The target, a protein-tyrosine-phosphatase from Bacteroidota: MIKVLFVCSKNKWRSRTAETIFKNTAGLHVRSAGTERSAQIRLTQKLIEWAEVIFVMENKHKTRIQKTFRAALENQELVVLDIPDLYPYMDEALIKLLEDSVAYYFEEE

The starting binder, an 83-residue minibinder: VSPEIKERAKLIVRRILQRIMYRILSAIKRAATGGYDDYYDDDDGYEGYLRMPPAVRALIQAVIELHERLPELFDRLIDRILA

Predicted starting complex, target first:
């Protein structure tokens, strides 16, 4: 099982959609969180330590993790998906972007 | 040309197109907000998009729709060129 964490700002739309569509994928153990204090599930040092691959929606999330949680970052792979915050939960275009981006990453392995 | 090479080319093109789409949408958002949201992690995001003028939302949707069509066009071109 590969431990995958999806991160966006509020854990409301993008990362929550990602958790939903990938949670039943064989070989993956999926969680999600947000970087903002108002997030539904706030990103923590324990979540970062748990993850083996961290998919962030935008580069600003990567920067935030590197600044705030540097001590927790060791062997994790931190991948920027470039998915803008322009989609509601389970939007069909958002799902396609997430599927294509994650498939691209795993084809590279 | 092997099917594996064709499929890898298609994946690479899709990733490039997604990065271009992201840059275009970010530029539209910056223009619509005067650039303020670029400096803070807590921008309004999708909720901010819903409050944008209808013409700006229509432009954003047109870019999204174009990005949905472009990968299929490039898939067809790759299949033709690398036949």
């Amino acid at each position: 099982m590969i431990k995958v964490l999806f991160v966006c700002s509020k854990n409301k739309w993008r990362s929550r959609t990602a958790e939903t569509i990938f949670k039943n994928t064989a070989g993956l153990h999926v969680r999600s969180a947000g970087t903002e204090r108002s997030a539904q599930i706030r990103l923590t040092q324990k979540l970062i330590e748990w993850a083996e691959v961290i998919f962030v929606m935008e580069n600003k999330h990567k920067t935030r993790i590197q600044k705030t949680f540097r001590a927790a970052l060791e062997n994790q792979e931190l991948v920027v998906l470039d998915i803008p915050d322009l989609y509601p939960y389970m939007d069909e275009a958002l799902i396609k972007l997430l599927e294509d981006s994650v498939a691209y990453y795993f084809e590279e392995e | 040309v092997s099917p594996e090479i064709k499929e890898r080319a298609k994946l690479i093109v899709r990733r490039i197109l997604q990065r271009i789409m992201y840059r275009i949408l970010s530029a539209i958002k910056r223009a619509a907000t005067g650039g303020y949201d670029d400096y803070y992690d807590d921008d309004d995001g999708y909720e901010g998009y819903l409050r944008m003028p209808p013409a700006v939302r229509a432009l954003i949707q047109a870019v999204i729709e174009l990005h949905e069509r472009l990968p299929e066009l490039f898939d067809r071109l790759i299949d033709r060129i690398l036949a």

The site combined the target's helical face around L97, S101 and Y104 with a stretch running from V80 to P88. The binder's first helix lay across both, presenting L11, R15, Q18, Y22 and L25. An acidic binder loop led into the second helix, where Y46 sat against the target's W13 and L86 to P88, and the third helix contributed I64 beside the target's Y87. Every structure and binding outcome here came from computation, not experiment.

The first candidate, D42H, was predicted to bind about as well as the starting design, which remained the incumbent. In the binder's loop, aspartate had rested against the target's E36, whereas histidine only grazed it, suggesting that this contact mattered little.

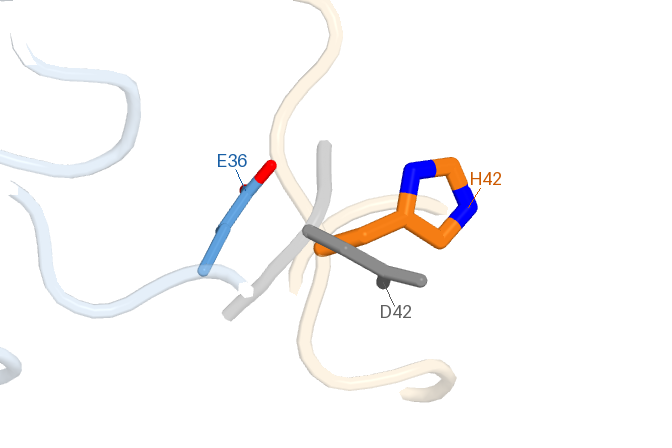
D42H beside target E36, with the old side chain in gray, the new one in orange and target residues in blue. Only one of the repeated predictions is pictured each time, with dashes for its possible hydrogen bonds; some don't hold up in repeat predictions, and the text doesn't count them.

With L11A, M21H, Y40D and G45D, the modelled grip was looser than the incumbent's. Alanine still reached the target's Y104 but not E107, and position 21 exchanged hydrophobic contact with target L97 for a hydrogen bond to Y87. The new D45 bonded through its backbone to target D85, while position 40 stayed uninvolved. Lost packing along the first helix may have outweighed the polar gains.

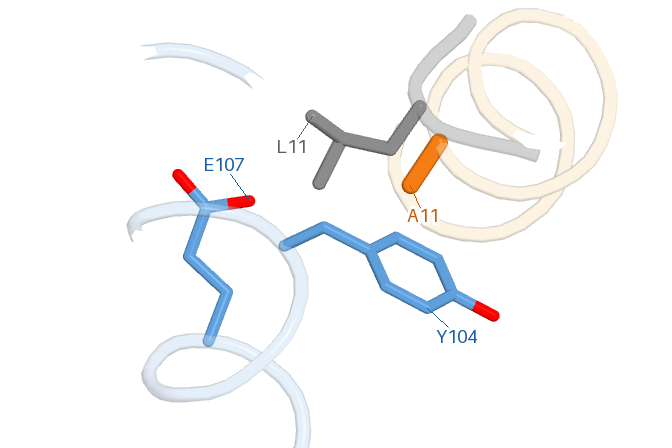
L11A with target Y104 and E107.

The combination Q18T, R19K, G45T and E47G also underperformed the incumbent in the prediction. The binder's Q18 had hydrogen-bonded to the target's S101 and the backbone of L81 and D82; the shorter threonine kept only the contact with L97. Salt bridges to target D82 and K12 disappeared, as did the backbone bonds from binder Y46 to target D85. With so much polar contact gone, no single mutation could be blamed.

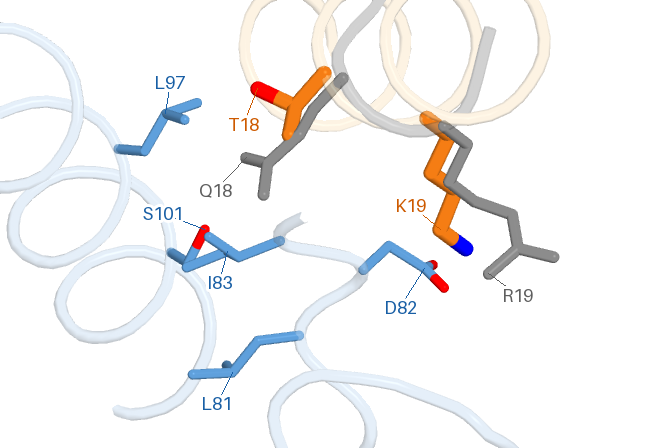
Q18T and R19K with target L81, D82, I83, L97 and S101.

The variant carrying L11K, D43E, I64L and E68I probably bound worse, by the computed comparison. Lysine added salt bridges to the target's E107 and E108, and the new third-helix side chains reached its L86, A93 and L97. However, position 43 lost its backbone bond to target K10, and the binder's Q18 and M21 came away from L97. The new contacts apparently did not make up for the displaced ones.

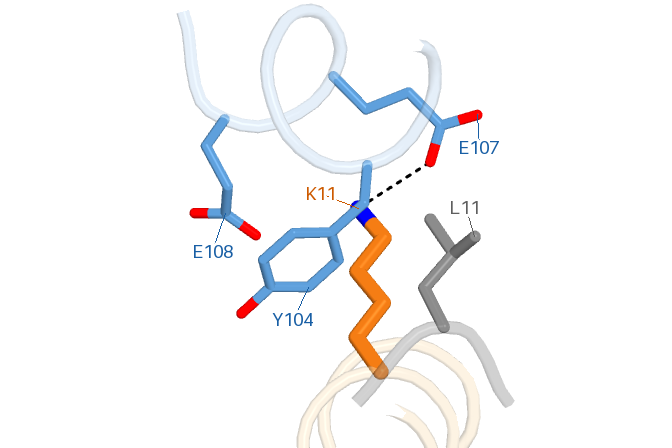
L11K with target Y104, E107 and E108.

Once R14Q and R19E were made, the binder was expected to hold about as tightly as the incumbent, which stayed. Glutamine removed a positive charge near the target's K96 and lay against D100, while glutamate turned a salt bridge with target D82 into a like-charge encounter. Either the effects cancelled or neither arginine contributed much.

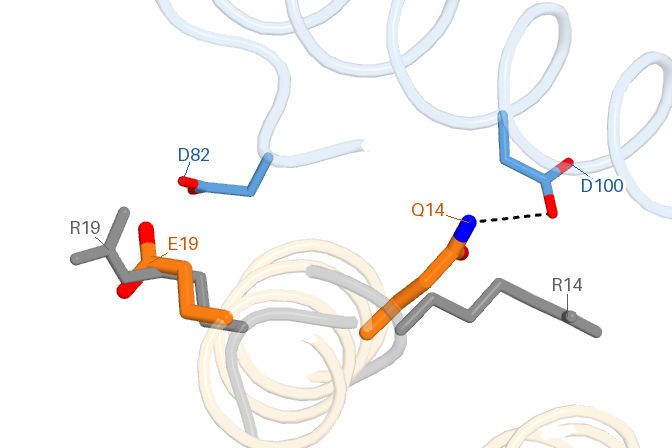
R14Q and R19E with target D82 and D100.

M21V with S26M outperformed the incumbent in predicted binding and replaced it. Both lay in the first helix. Valine gave up methionine's contact with the target's L97, while M26 reached target P84, which serine had not engaged. Covering that nonpolar ring was a plausible gain, although the mutations were never tested separately.

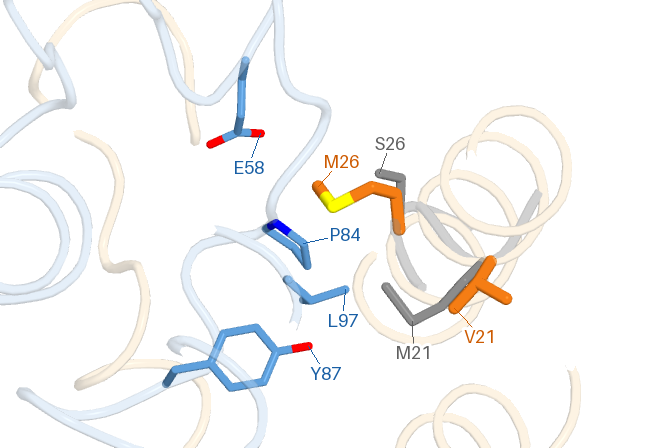
M21V and S26M with target E58, P84, Y87 and L97.

The Q18E and Y22Q candidate was predicted to bind far worse, and no reliable arrangement of the complex emerged. In the incumbent, Q18 bonded to the target's L81 backbone and S101, while Y22 covered E58 and D82 to P84. Glutamate lacks glutamine's hydrogen-bond donor, and glutamine lacks tyrosine's broad ring, so either change could have unseated the helix.

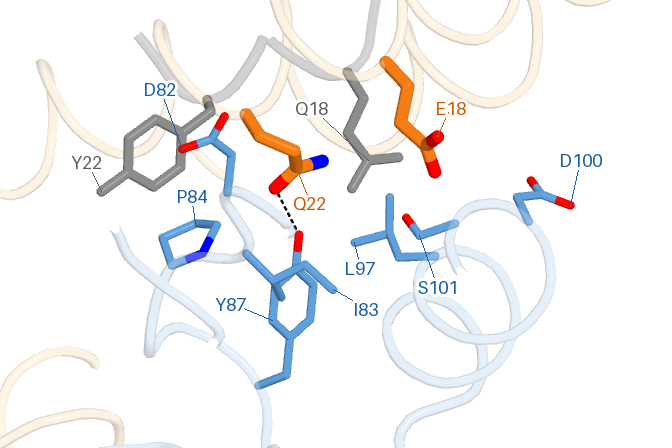
Y22Q and Q18E with target D82, I83, P84, Y87, L97, D100 and S101.

With L11A, L25M, G45D and I64P, the modelled grip was again far looser. M25 reached the target's P84 as well as L86, and D45 paired with target K60, though close to the acidic E58. Meanwhile, A11 scarcely met target Y104, and the binder's R15 and D43 lost their salt bridges to D82 and K60. P64 still touched target Y87, but a proline could have strained the third helix.

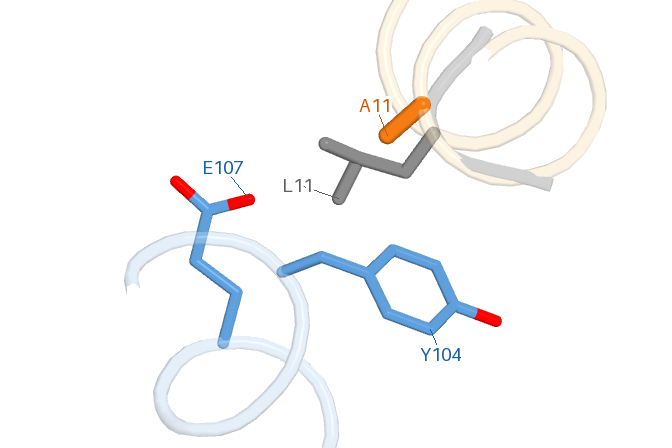
L11A with target Y104 and E107.

L25N alone underperformed the incumbent in the calculation. Asparagine still lay against the target's L86, so no missing contact explained the result. More likely, a polar amide was a poorer partner than leucine for that hydrophobic side chain.

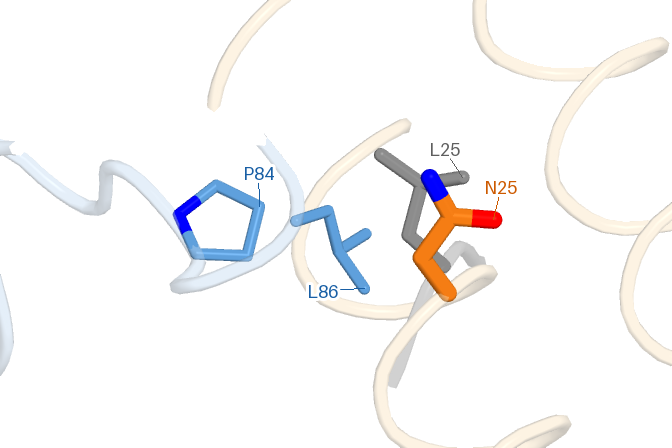
L25N with target P84 and L86.

The variant with E4R, I12R, D38E and D42E was predicted to bind better and became the incumbent. The arginines put positive charge near the target's E107 and E108, though they only brushed them. In the loop, position 38 no longer sat near the like charge of target E58, E42 settled against E36, and binder D44 gained a backbone bond to target K10. Better charge matching seemed a reasonable explanation for the set as a whole.

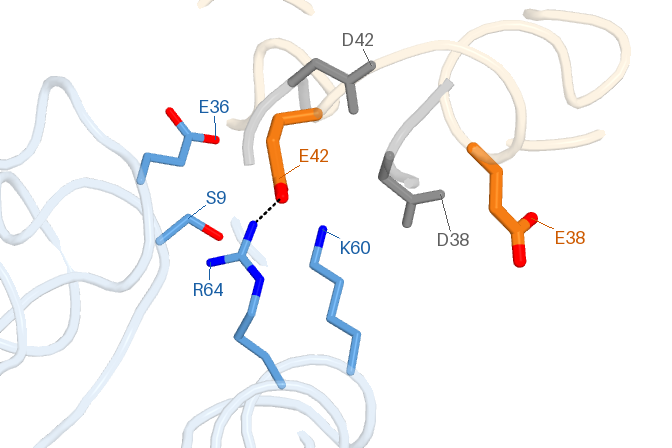
D42E and D38E with target S9, E36, K60 and R64.

Once R14W, R19M, E42Q and H67V were made, the expected grip was far weaker, with no dependable model of the complex. The binder's R14 had by now formed a salt bridge with target D100, and E42 had touched E36, while R19 and H67 were marginal. Since glutamine at 14 had been tolerated earlier, tryptophan's bulk was a likelier problem than the lost charge, but the cause remained uncertain.

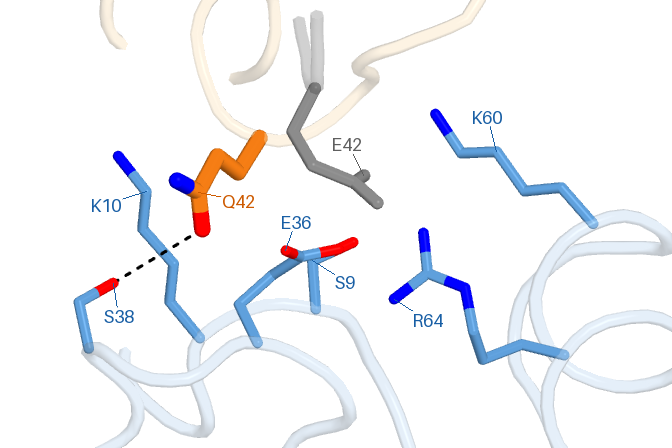
E42Q with target S9, K10, E36, S38, K60 and R64.

The aromatic set Y22F, L25Y, Y49F and H67F fell below the incumbent in predicted binding. F22 preserved the ring's packing but, without a hydroxyl, could not bond to the target's E58. Y25 spread onto target P84 as the binder's M26 left it, F49 stayed on L86, and F67 found no steady partner. Binder R15 also lost its salt bridge to target D82, so the missing hydroxyl was only one possible cost.

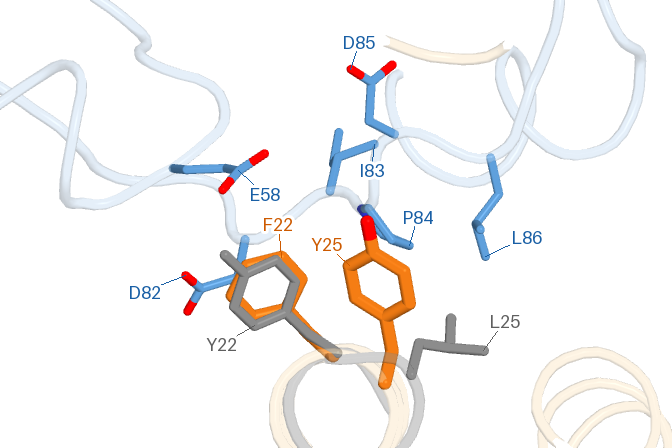
Y22F and L25Y with target E58 and D82 through L86.

The R8Q, R14M, L25P and Y46H variant was computed to bind far worse and could not be placed on the target with confidence. The binder's Y46 had nestled among target W13, L86, Y87 and P88, a surface that a smaller, more polar histidine would probably fill poorly. Proline at 25 threatened the first helix, and the arginines that had met target E107 and D100 were gone too.

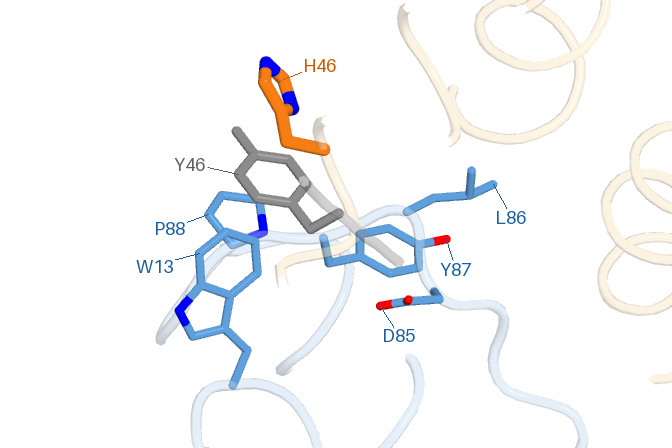
Y46H with target W13, D85, L86, Y87 and P88.

With L11A, R12I, G48V and I64K, the modelled grip roughly matched the incumbent's, and nothing was carried forward. Alanine kept the target's Y104 but lost A103 and E107, while positions 12 and 48 contributed little. K64 stayed against target Y87 and added a bond to the L86 backbone, and binder D44 engaged target W13. Such gains may have offset the smaller side chain; evidently L11 was not indispensable.

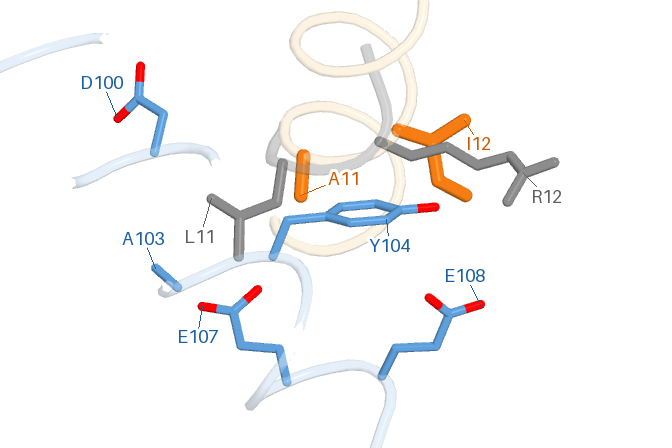
L11A and R12I with target D100, A103, Y104, E107 and E108.

Y22V by itself fell far short of the incumbent in predicted binding. Valine still touched the target's D82 and P84 but lost I83 and both the packing and the hydrogen bond at E58. New salt bridges elsewhere did not compensate. This was direct support for the importance of the tyrosine, whose ring and hydroxyl suited a partly nonpolar, partly acidic patch.

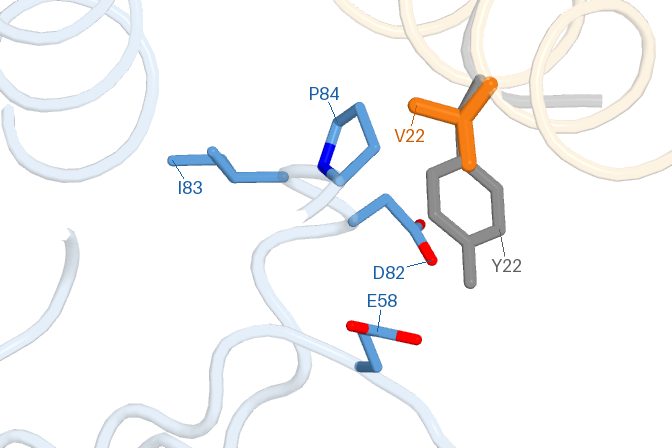
Y22V with target E58, D82, I83 and P84.

The P71K variant was predicted to bind better and took over as incumbent. Proline in the third helix had made no steady target contact, whereas lysine formed a salt bridge with target D100. The binder's E68 also shifted from target A93 to pair with K96. Complementary charges probably helped, and removing a helical proline may have too.

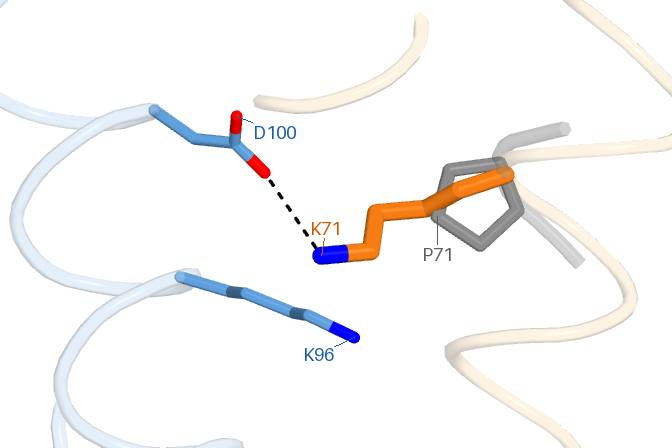
P71K with target K96 and D100.

Once K71R was made, the expected grip was about the same, so lysine stayed. Arginine preserved the salt bridge to the target's D100, suggesting that either long, positive side chain would serve.

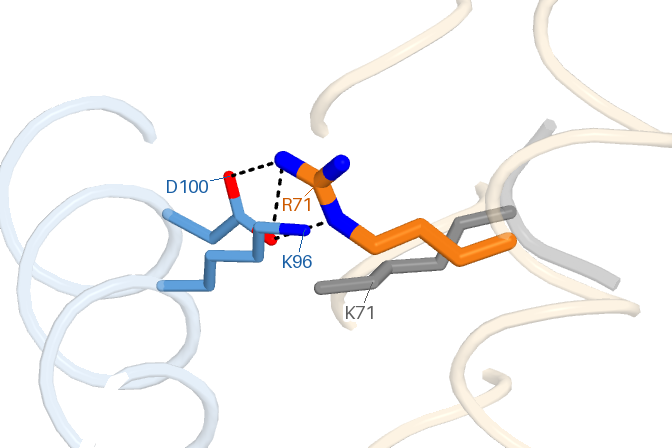
K71R with target K96 and D100.

L11Q with Y49W underperformed the incumbent in the prediction. Glutamine retained the target's Y104 but lost A103 and E107, and binder R8 lost its salt bridge to E107. Tryptophan touched target L86 just as tyrosine had. Given the earlier tolerated set containing L11A, reduced packing at 11 may not have been the whole explanation.

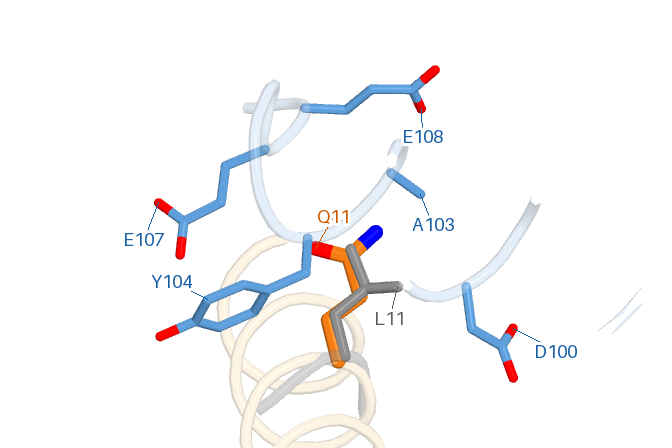
L11Q with target D100, A103, Y104, E107 and E108.

The candidate with D41Y, G45E, Y49I and I64R was also predicted to bind worse. E45 gained a salt bridge to the target's K10, Y41 found no steady partner, and positions 49 and 64 remained on target L86 and Y87. But binder Y46 lost its backbone bonds to target D85, and binder E47 its salt bridge to K12. The entrance to the second helix seemed to have been unsettled.

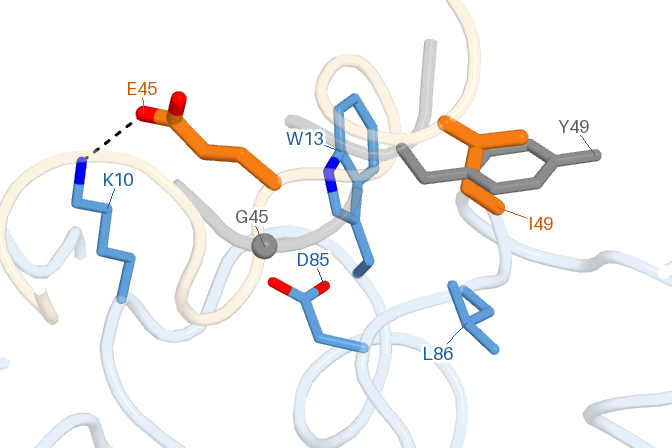
G45E and Y49I with target K10, W13, D85 and L86.

The best design therefore carried E4R, I12R, M21V, S26M, D38E, D42E and P71K. It was predicted to bind far better than the start, with a confidently modelled interface in which its R4 and R12 now formed salt bridges to target E107 and E108.

Its sequence: VSPRIKERAKLRVRRILQRIVYRILMAIKRAATGGYDEYYDEDDGYEGYLRMPPAVRALIQAVIELHERLKELFDRLIDRILA

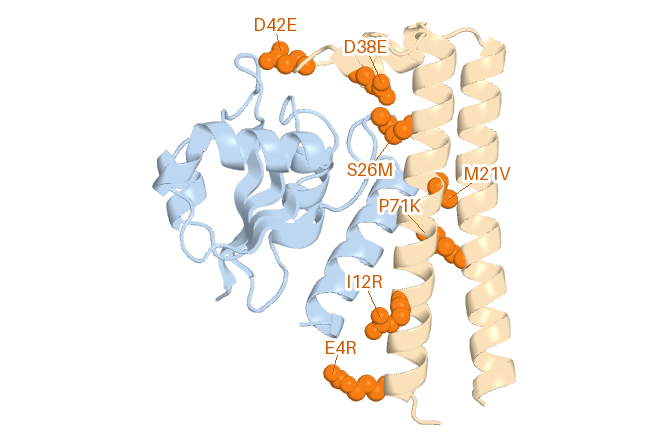
The final complex, with the target in pale blue, the binder in pale orange and side chains that differ from the start as orange spheres.

For this target, the predictions favored a binder with tyrosine at 22, covering target D82 to P84 and bonding to E58, and a hydrophobic leucine at 25 against target L86. Those had the support of single mutations, as did lysine or arginine at 71 opposite target D100. Evidence from grouped mutations and modelled contacts favored the binder's Q18 and R15 as donors to the target backbone around L81, its Y46 in the surface formed by target W13 and L86 to P88, and arginines at 4, 8 and 12 facing target E107 and E108. Leucine at 11 suited target Y104 but was less critical.

The predictions argued against shrinking Y22, making position 25 polar or introducing prolines into the helices. They also cautioned against replacing G45, although it was never changed alone, and against adding salt bridges at the expense of the backbone hydrogen bonds to target K10 and D85.